# Fitting a nanobody to a BON domain-containing protein

An exposed strand offers a binder backbone hydrogen bonds, but water competes for them, and the side chains on either side must also fit together. This site, on a BON domain-containing protein from Actinomycetes, poses that problem alongside a short helix and the end of the chain.

Target sequence: MPEATYQVRVSGVIPDELLAELHDLTVSVEPPETVLHGSLPDQSAVVGLISRIHGLGLRLIEVRRLPAPEGPGGF

Starting nanobody: QLQLVESGGGLVQAGGSMRLSCAASGFTANMKVGWHRQAPGKQRELVAKIRLVSTYYDDSVKGRFTISRDNTKNTVYLQMNSLKVEDTAVYYCAAKEHLYGVSIIYWGQGTQVTVSS

Co-folded model of the target and the binder:
Amino acid sequence: MPEATYQVRVSGVIPDELLAELHDLTVSVEPPETVLHGSLPDQSAVVGLISRIHGLGLRLIEVRRLPAPEGPGGF
Amino acid sequence: QLQLVESGGGLVQAGGSMRLSCAASGFTANMKVGWHRQAPGKQRELVAKIRLVSTYYDDSVKGRFTISRDNTKNTVYLQMNSLKVEDTAVYYCAAKEHLYGVSIIYWGQGTQVTVSS
Repeated sequence: MPEATYQVRVSGVIPDELLAELHDLTVSVEPPETVLHGSLPDQSAVVGLISRIHGLGLRLIEVRRLPAPEGPGGF
Repeated sequence: QLQLVESGGGLVQAGGSMRLSCAASGFTANMKVGWHRQAPGKQRELVAKIRLVSTYYDDSVKGRFTISRDNTKNTVYLQMNSLKVEDTAVYYCAAKEHLYGVSIIYWGQGTQVTVSS
């Protein structure tokens, strides 16, 4: 599976223990939701992130695969 | 968790002026703060940002918009002069910090700015 850019949207606040695991991702806080976005190396990494979110009791709202890397332009 | 609340939006005639405010629960000194906007059917775009004394403006707003920061009030302002119909958008305040090697961006809910001819 090729590396790709993902957006993972969850309800509420990401706890610090998960934040510390999100190297090389950008976290956008959009109350009452949080969006994790950036490149993930393969599908196993995506499933792992989803499983970690679930294991922490966070409510997953959306997982999107994006056609190209995204970030706020110049921000 | 940092919370941002925008205010000051509304309806204004072309050529007019408007000041947006972004009140925060607390800004850190090195936090980058910016204003973005999103017009209907378009992607959200950076309008202006400020970090310490450094500022940036999109070419479409240079000379017309001024971003400023009042650390005593935990508030960032966007002064918008010589407004044009194409400035119509929802304006979002954002603040960025790095924590645990992670880039974290906090977004406000947005305030509507409508410029009529």

All structures and effects on binding described here are computed predictions, not laboratory measurements. Residues are numbered sequentially along each chain, without an antibody numbering scheme.

At the start, the binder's third complementarity-determining loop, CDR3, pairs with the target strand at Val27 and Val29, while a cluster of binder side chains surrounds the target's terminal Phe75. Each variant mutates the current lead, the best binder so far, and is compared with it.

## Tyr100 to Asp

There is reason to expect that Tyr100 to Asp weakens binding. This CDR3 tyrosine hydrogen-bonds to target Asp16 and rests against Asp16, Leu19 and Ala20, whereas aspartate only grazes target His23. Binder Val102 and Ile104 also lose packing. Repulsion from target Asp16 may displace the loop. Tyrosine stays.

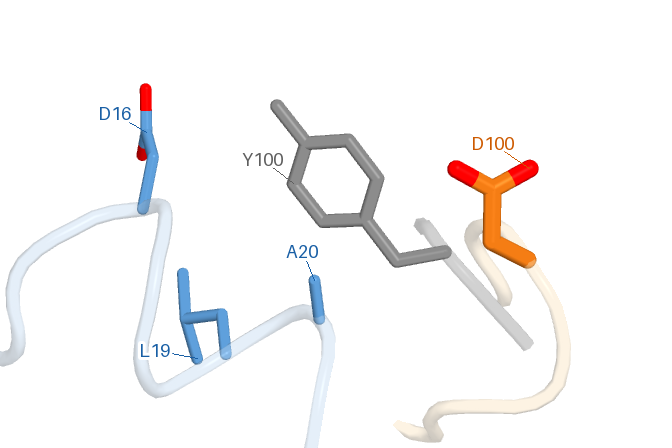
Tyr100 to Asp, with the old side chain gray, the new one orange, and target Asp16, Leu19 and Ala20 blue. Throughout, dashed lines are the polar contacts of just the one model drawn; only those that persist from model to model count as bonds in the text.

## Ala94 to Tyr

Introducing Ala94 to Tyr sharply decreases predicted affinity. The alanine, at the base of CDR3, touches target Phe75, and with tyrosine the complex cannot be modelled reliably. A space suited to a methyl group probably cannot hold an aromatic ring, and alanine is kept.

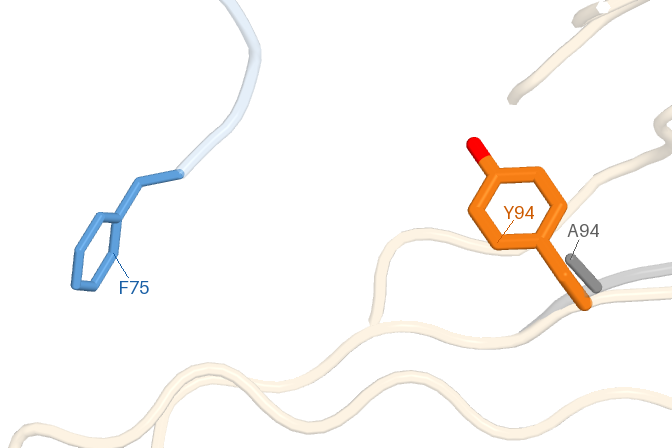
Ala94 to Tyr beside target Phe75.

## Val102 to Trp and Ile104 to Met

After Val102 to Trp and Ile104 to Met, the binder is expected to show a large loss in affinity. Both original CDR3 residues contact target Leu19, with valine also reaching target Leu22 and isoleucine target Val27. The variant has no dependable binding geometry. Crowding is plausible, but neither mutation can be singled out, and both are dropped.

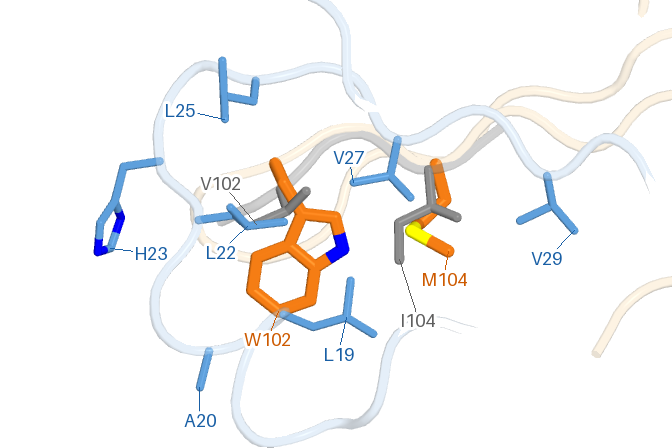
Val102 to Trp and Ile104 to Met among target residues including Leu19, Leu22 and Val27.

## Glu97 to Thr and Ser103 to Thr

Together, Glu97 to Thr and Ser103 to Thr are expected to strengthen binding. Within CDR3, position 97 has no stable target contact before or after, and Thr103 keeps serine's packing against target Thr26 and backbone bond to target Val27. Binder Gln1 and Ile104 actually lose some packing, so the contacts do not explain the gain. Threonine's preference for extended strands may contribute. Both mutations enter the current lead.

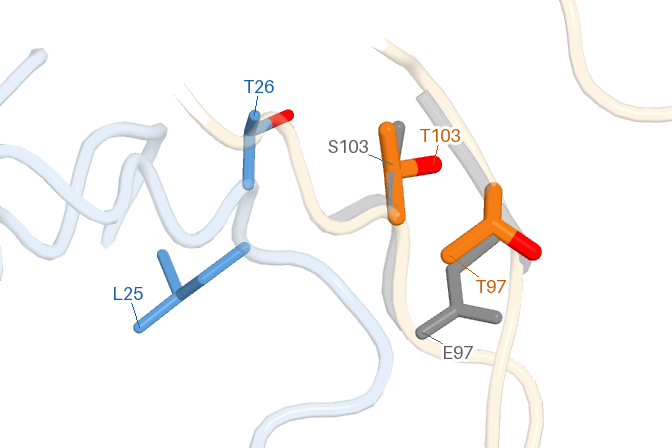
Ser103 to Thr and Glu97 to Thr, with target Leu25 and Thr26.

## Lys49 to Ile

Changing Lys49 to Ile lowers computed affinity. Either side chain at this CDR2 position touches target Phe75, but only lysine can hydrogen-bond to the backbone of target Gly74. Losing that bond is the likely cost, and lysine remains.

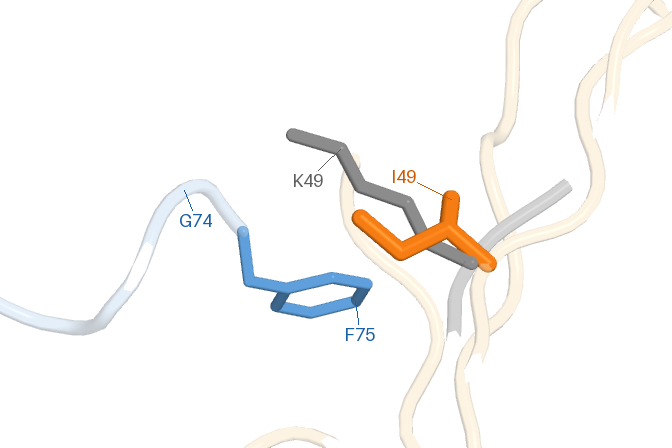
Lys49 to Ile beside target Gly74 and Phe75.

## Asn30 to Ser

After Asn30 to Ser, predicted affinity is about level with the current lead. Neither residue at this CDR1 position engages the target steadily. A new contact between binder Val102 and target Val27 brings no evident benefit, and the mutation is set aside.

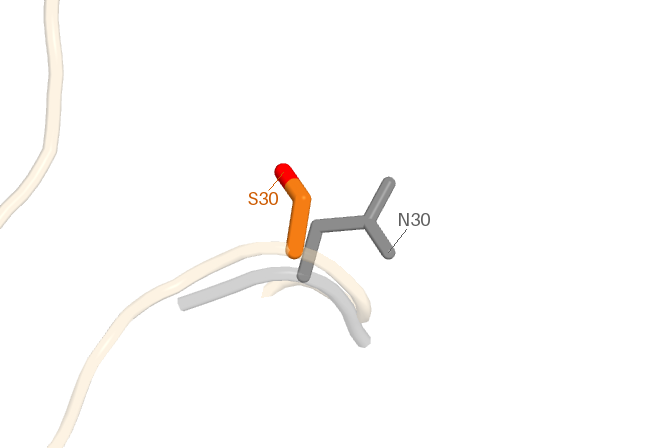
Asn30 to Ser, with no target residue near enough to draw.

## Lys32 to Ile

There is reason to expect that Lys32 to Ile makes binding neither stronger nor weaker. In the current lead, this CDR1 lysine lies against target Phe75 and hydrogen-bonds to its backbone. Isoleucine preserves only the packing, which suggests that this bond is dispensable. The lead is unchanged.

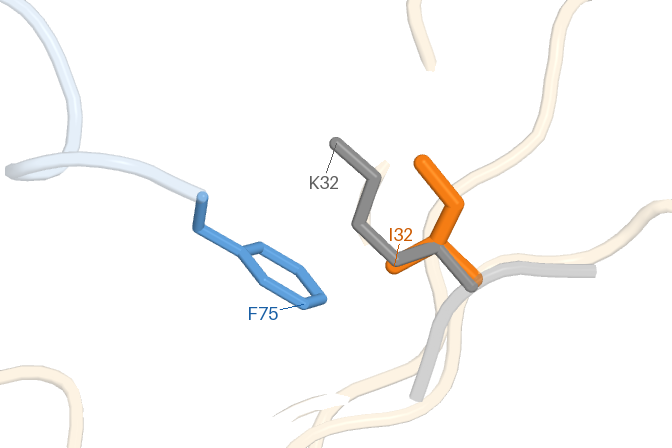
Lys32 to Ile beside target Phe75.

## Lys32 to Leu

Introducing Lys32 to Leu leaves modelled affinity essentially unchanged. Leucine likewise gives up the hydrogen bond while still touching target Phe75, so nonpolar contact seems sufficient with either branching pattern. Leucine is not adopted.

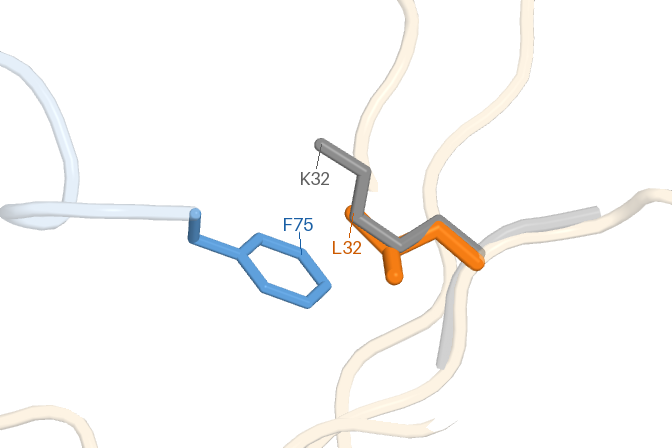
Lys32 to Leu beside target Phe75.

## Val33 to Ile and Gly101 to Thr

After Val33 to Ile and Gly101 to Thr, the binder is predicted to roughly match the current lead. Position 33, in CDR1, only brushes target Phe75 either way. In CDR3, glycine's faint contact with target His23 gives way to threonine packing and hydrogen bonds at target Asp24, and binder Thr103 gains a backbone bond to target Leu25. However, binder Tyr100 lets go of target Asp16 and Leu19. Gains and losses may cancel, and the pair is not kept.

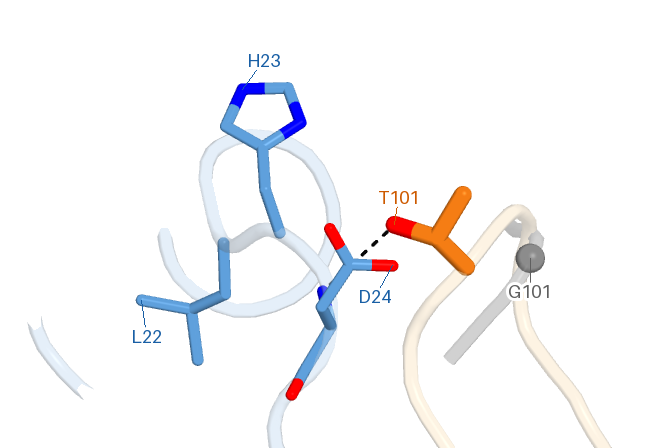
Gly101 to Thr with target Leu22, His23 and Asp24.

## Lys32 to Ile and Tyr106 to Ser

Combining Lys32 to Ile with Tyr106 to Ser is expected to weaken binding. Ile32 still touches target Phe75, but in CDR3 serine scarcely reaches target Val29, which the tyrosine covered. Binder Tyr100 also loses its hydrogen bond to target Asp16. Because Ile32 alone is neutral in this lead, removal of the ring at 106 is the likely cause. The variant is discarded.

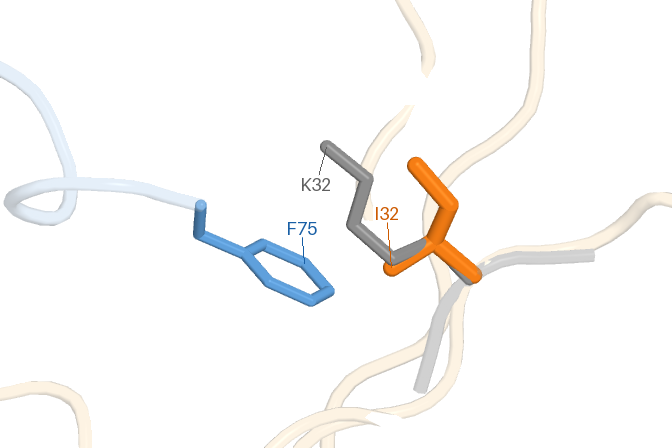
Lys32 to Ile next to target Phe75.

## Lys32 to Ile and Tyr100 to Gly

Introducing Lys32 to Ile with Tyr100 to Gly leaves predicted affinity about the same. Ile32 again meets target Phe75, while glycine forfeits tyrosine's contacts with the target helix. The loop adjusts: binder Leu99 takes over target Leu19 from Val102 and Ile104, and binder Gly101 forms a backbone bond with target Asp24. Tyrosine thus appears replaceable, and the earlier aspartate penalty probably reflects more than a missing ring. The lead stands.

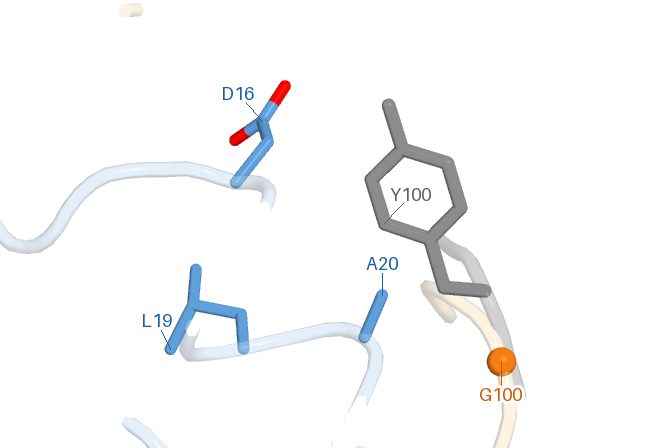
Tyr100 to Gly with target Asp16, Leu19 and Ala20.

## Val33 to Ile and Ser54 to Thr

After Val33 to Ile and Ser54 to Thr, computed affinity is on a par with the current lead. Position 33 remains at the fringe of target Phe75, and position 54, in CDR2, has no lasting target contact with either residue. These conservative mutations are left behind.

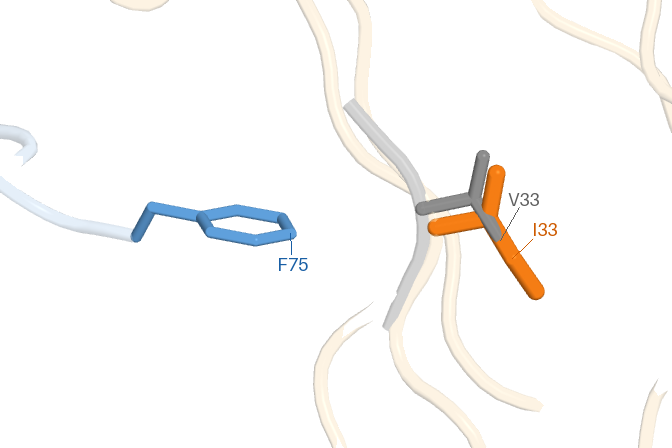
Val33 to Ile near target Phe75.

## Gly101 to Thr

There is reason to expect that Gly101 to Thr alone makes binding stronger. Where glycine only skims target His23, threonine hydrogen-bonds to the backbone of target Leu22 and Asp24, and binder Thr103 extends the strand pairing to target Leu25. These bonds seem to outweigh the withdrawal of binder Val102 and Ile104 from target Leu19. Binder Tyr100 also keeps its helix contacts, a possible reason for the difference from the variant that included Ile33. Thr101 joins the current lead.

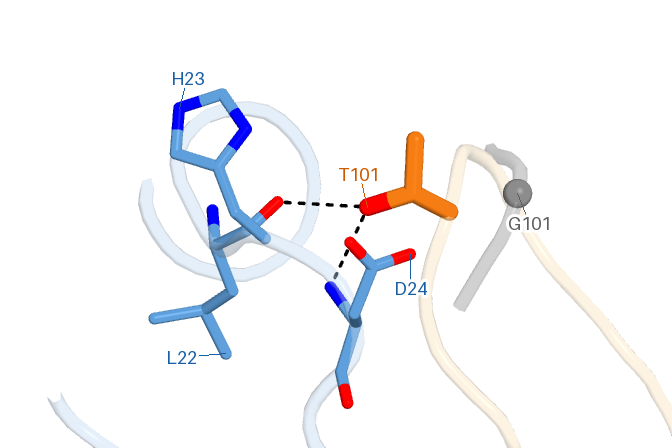
Gly101 to Thr beside target Leu22, His23 and Asp24.

## Lys32 to Ile and Ile104 to Leu

Introducing Lys32 to Ile with Ile104 to Leu increases predicted affinity. In this lead Lys32 offers target Phe75 only packing, which isoleucine preserves. In CDR3, Ile104 sits loosely near target Leu19, Val27 and Val29, whereas leucine settles against Val27. Branching farther from the backbone may suit that surface, although neither mutation is tested alone in this lead. Both are carried forward.

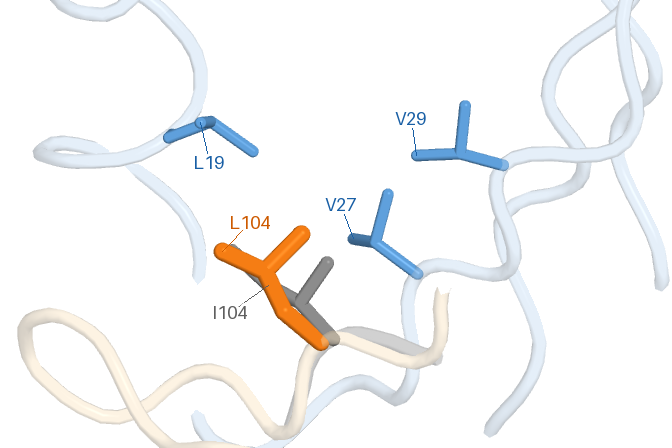
Ile104 to Leu with target Leu19, Val27 and Val29.

## Tyr106 to Met

After Tyr106 to Met, the binder is expected to lose much of its affinity. Tyrosine lies against target Val29, and the methionine variant cannot be placed on the target with confidence. Together with the serine result, this suggests a need for a broad, rigid ring. Tyrosine is retained.

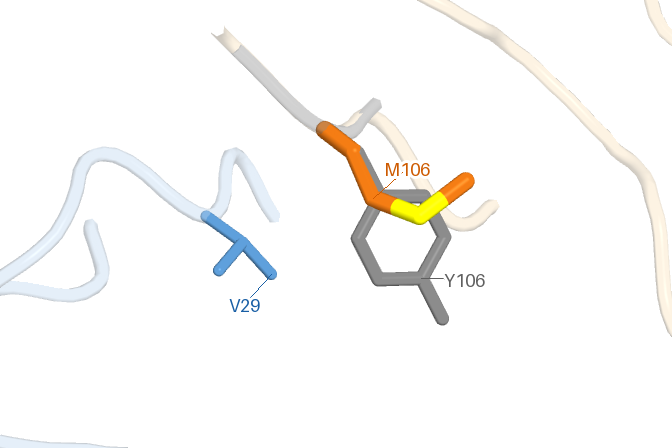
Tyr106 to Met laid onto the earlier design's pose, beside target Val29.

## Thr101 to Met and Val102 to Ala

Pairing Thr101 to Met with Val102 to Ala is expected to weaken binding. Methionine touches target His23 and makes a backbone bond with target Asp24, but it lacks a hydroxyl and loses the bond to target Leu22. Alanine hardly reaches target Leu22 and Val27, where valine packs. Either loss could matter, and neither mutation is kept.

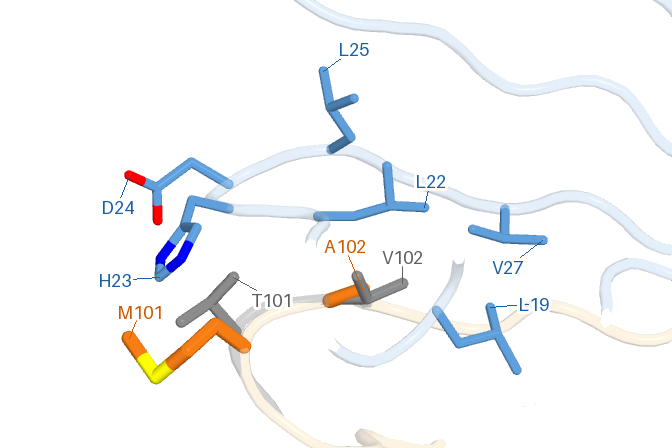
Thr101 to Met and Val102 to Ala among target residues including Leu22, His23, Asp24 and Val27.

## Leu104 to Tyr

Changing Leu104 to Tyr greatly decreases modelled affinity. Leucine fits against target Val27, while tyrosine yields no trustworthy complex. Its ring and hydroxyl may be too large and polar for this nonpolar patch. Leucine stays.

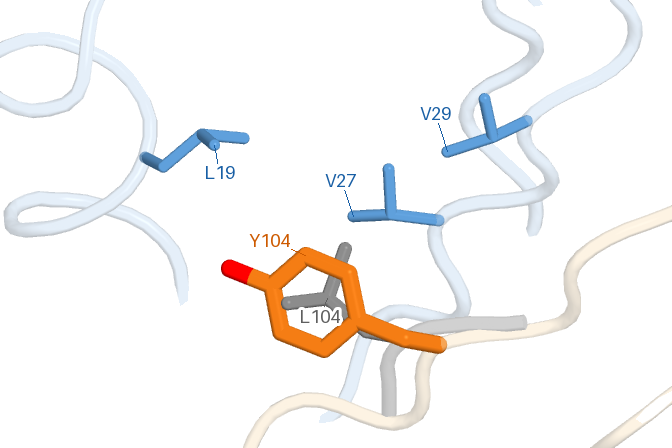
Leu104 to Tyr with target Leu19, Val27 and Val29.

## The resulting design

The best design carries Lys32 to Ile, Glu97 to Thr, Gly101 to Thr, Ser103 to Thr and Ile104 to Leu. It is predicted to bind far better than the starting nanobody, with a confidently modelled interface.

Final sequence: QLQLVESGGGLVQAGGSMRLSCAASGFTANMIVGWHRQAPGKQRELVAKIRLVSTYYDDSVKGRFTISRDNTKNTVYLQMNSLKVEDTAVYYCAAKTHLYTVTLIYWGQGTQVTVSS

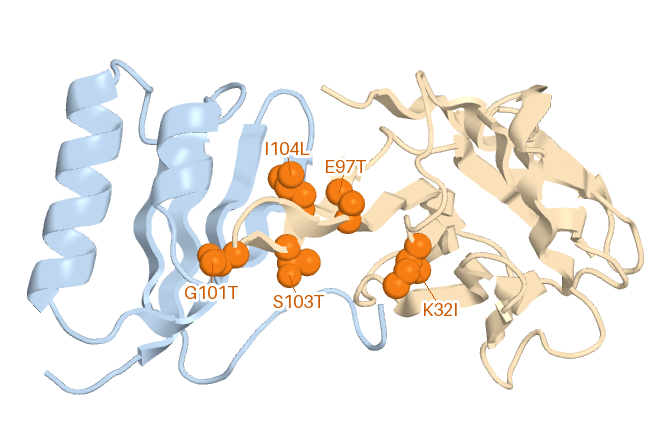
The final complex, with the target pale blue, the binder pale orange and the mutated side chains as orange spheres.

## What this target wants from a binder

The predictions favor a binder that pairs its backbone with target Leu25, Val27 and Val29, here through Thr103, Ile105 and Trp107. Along this stretch of the binder, they favor threonine at 101 for hydrogen bonding to the target loop, medium aliphatic side chains at 102 and 104, and tyrosine at 106. The threonines at 97 and 103 are supported only as a pair.

Target Phe75 provides the other anchor, surrounded by binder Ile32, His36, Leu46, Lys49, Ala94, Lys96 and Ile105. Here the predictions favor a small residue at 94 and a hydrogen-bond donor at 49, while position 32 accepts lysine, isoleucine or leucine.

The binder changes to avoid, by these predictions, are a negative charge at 100 near target Asp16, loss of the ring at 106, and bulky aromatic side chains at 94, 104 and possibly 102.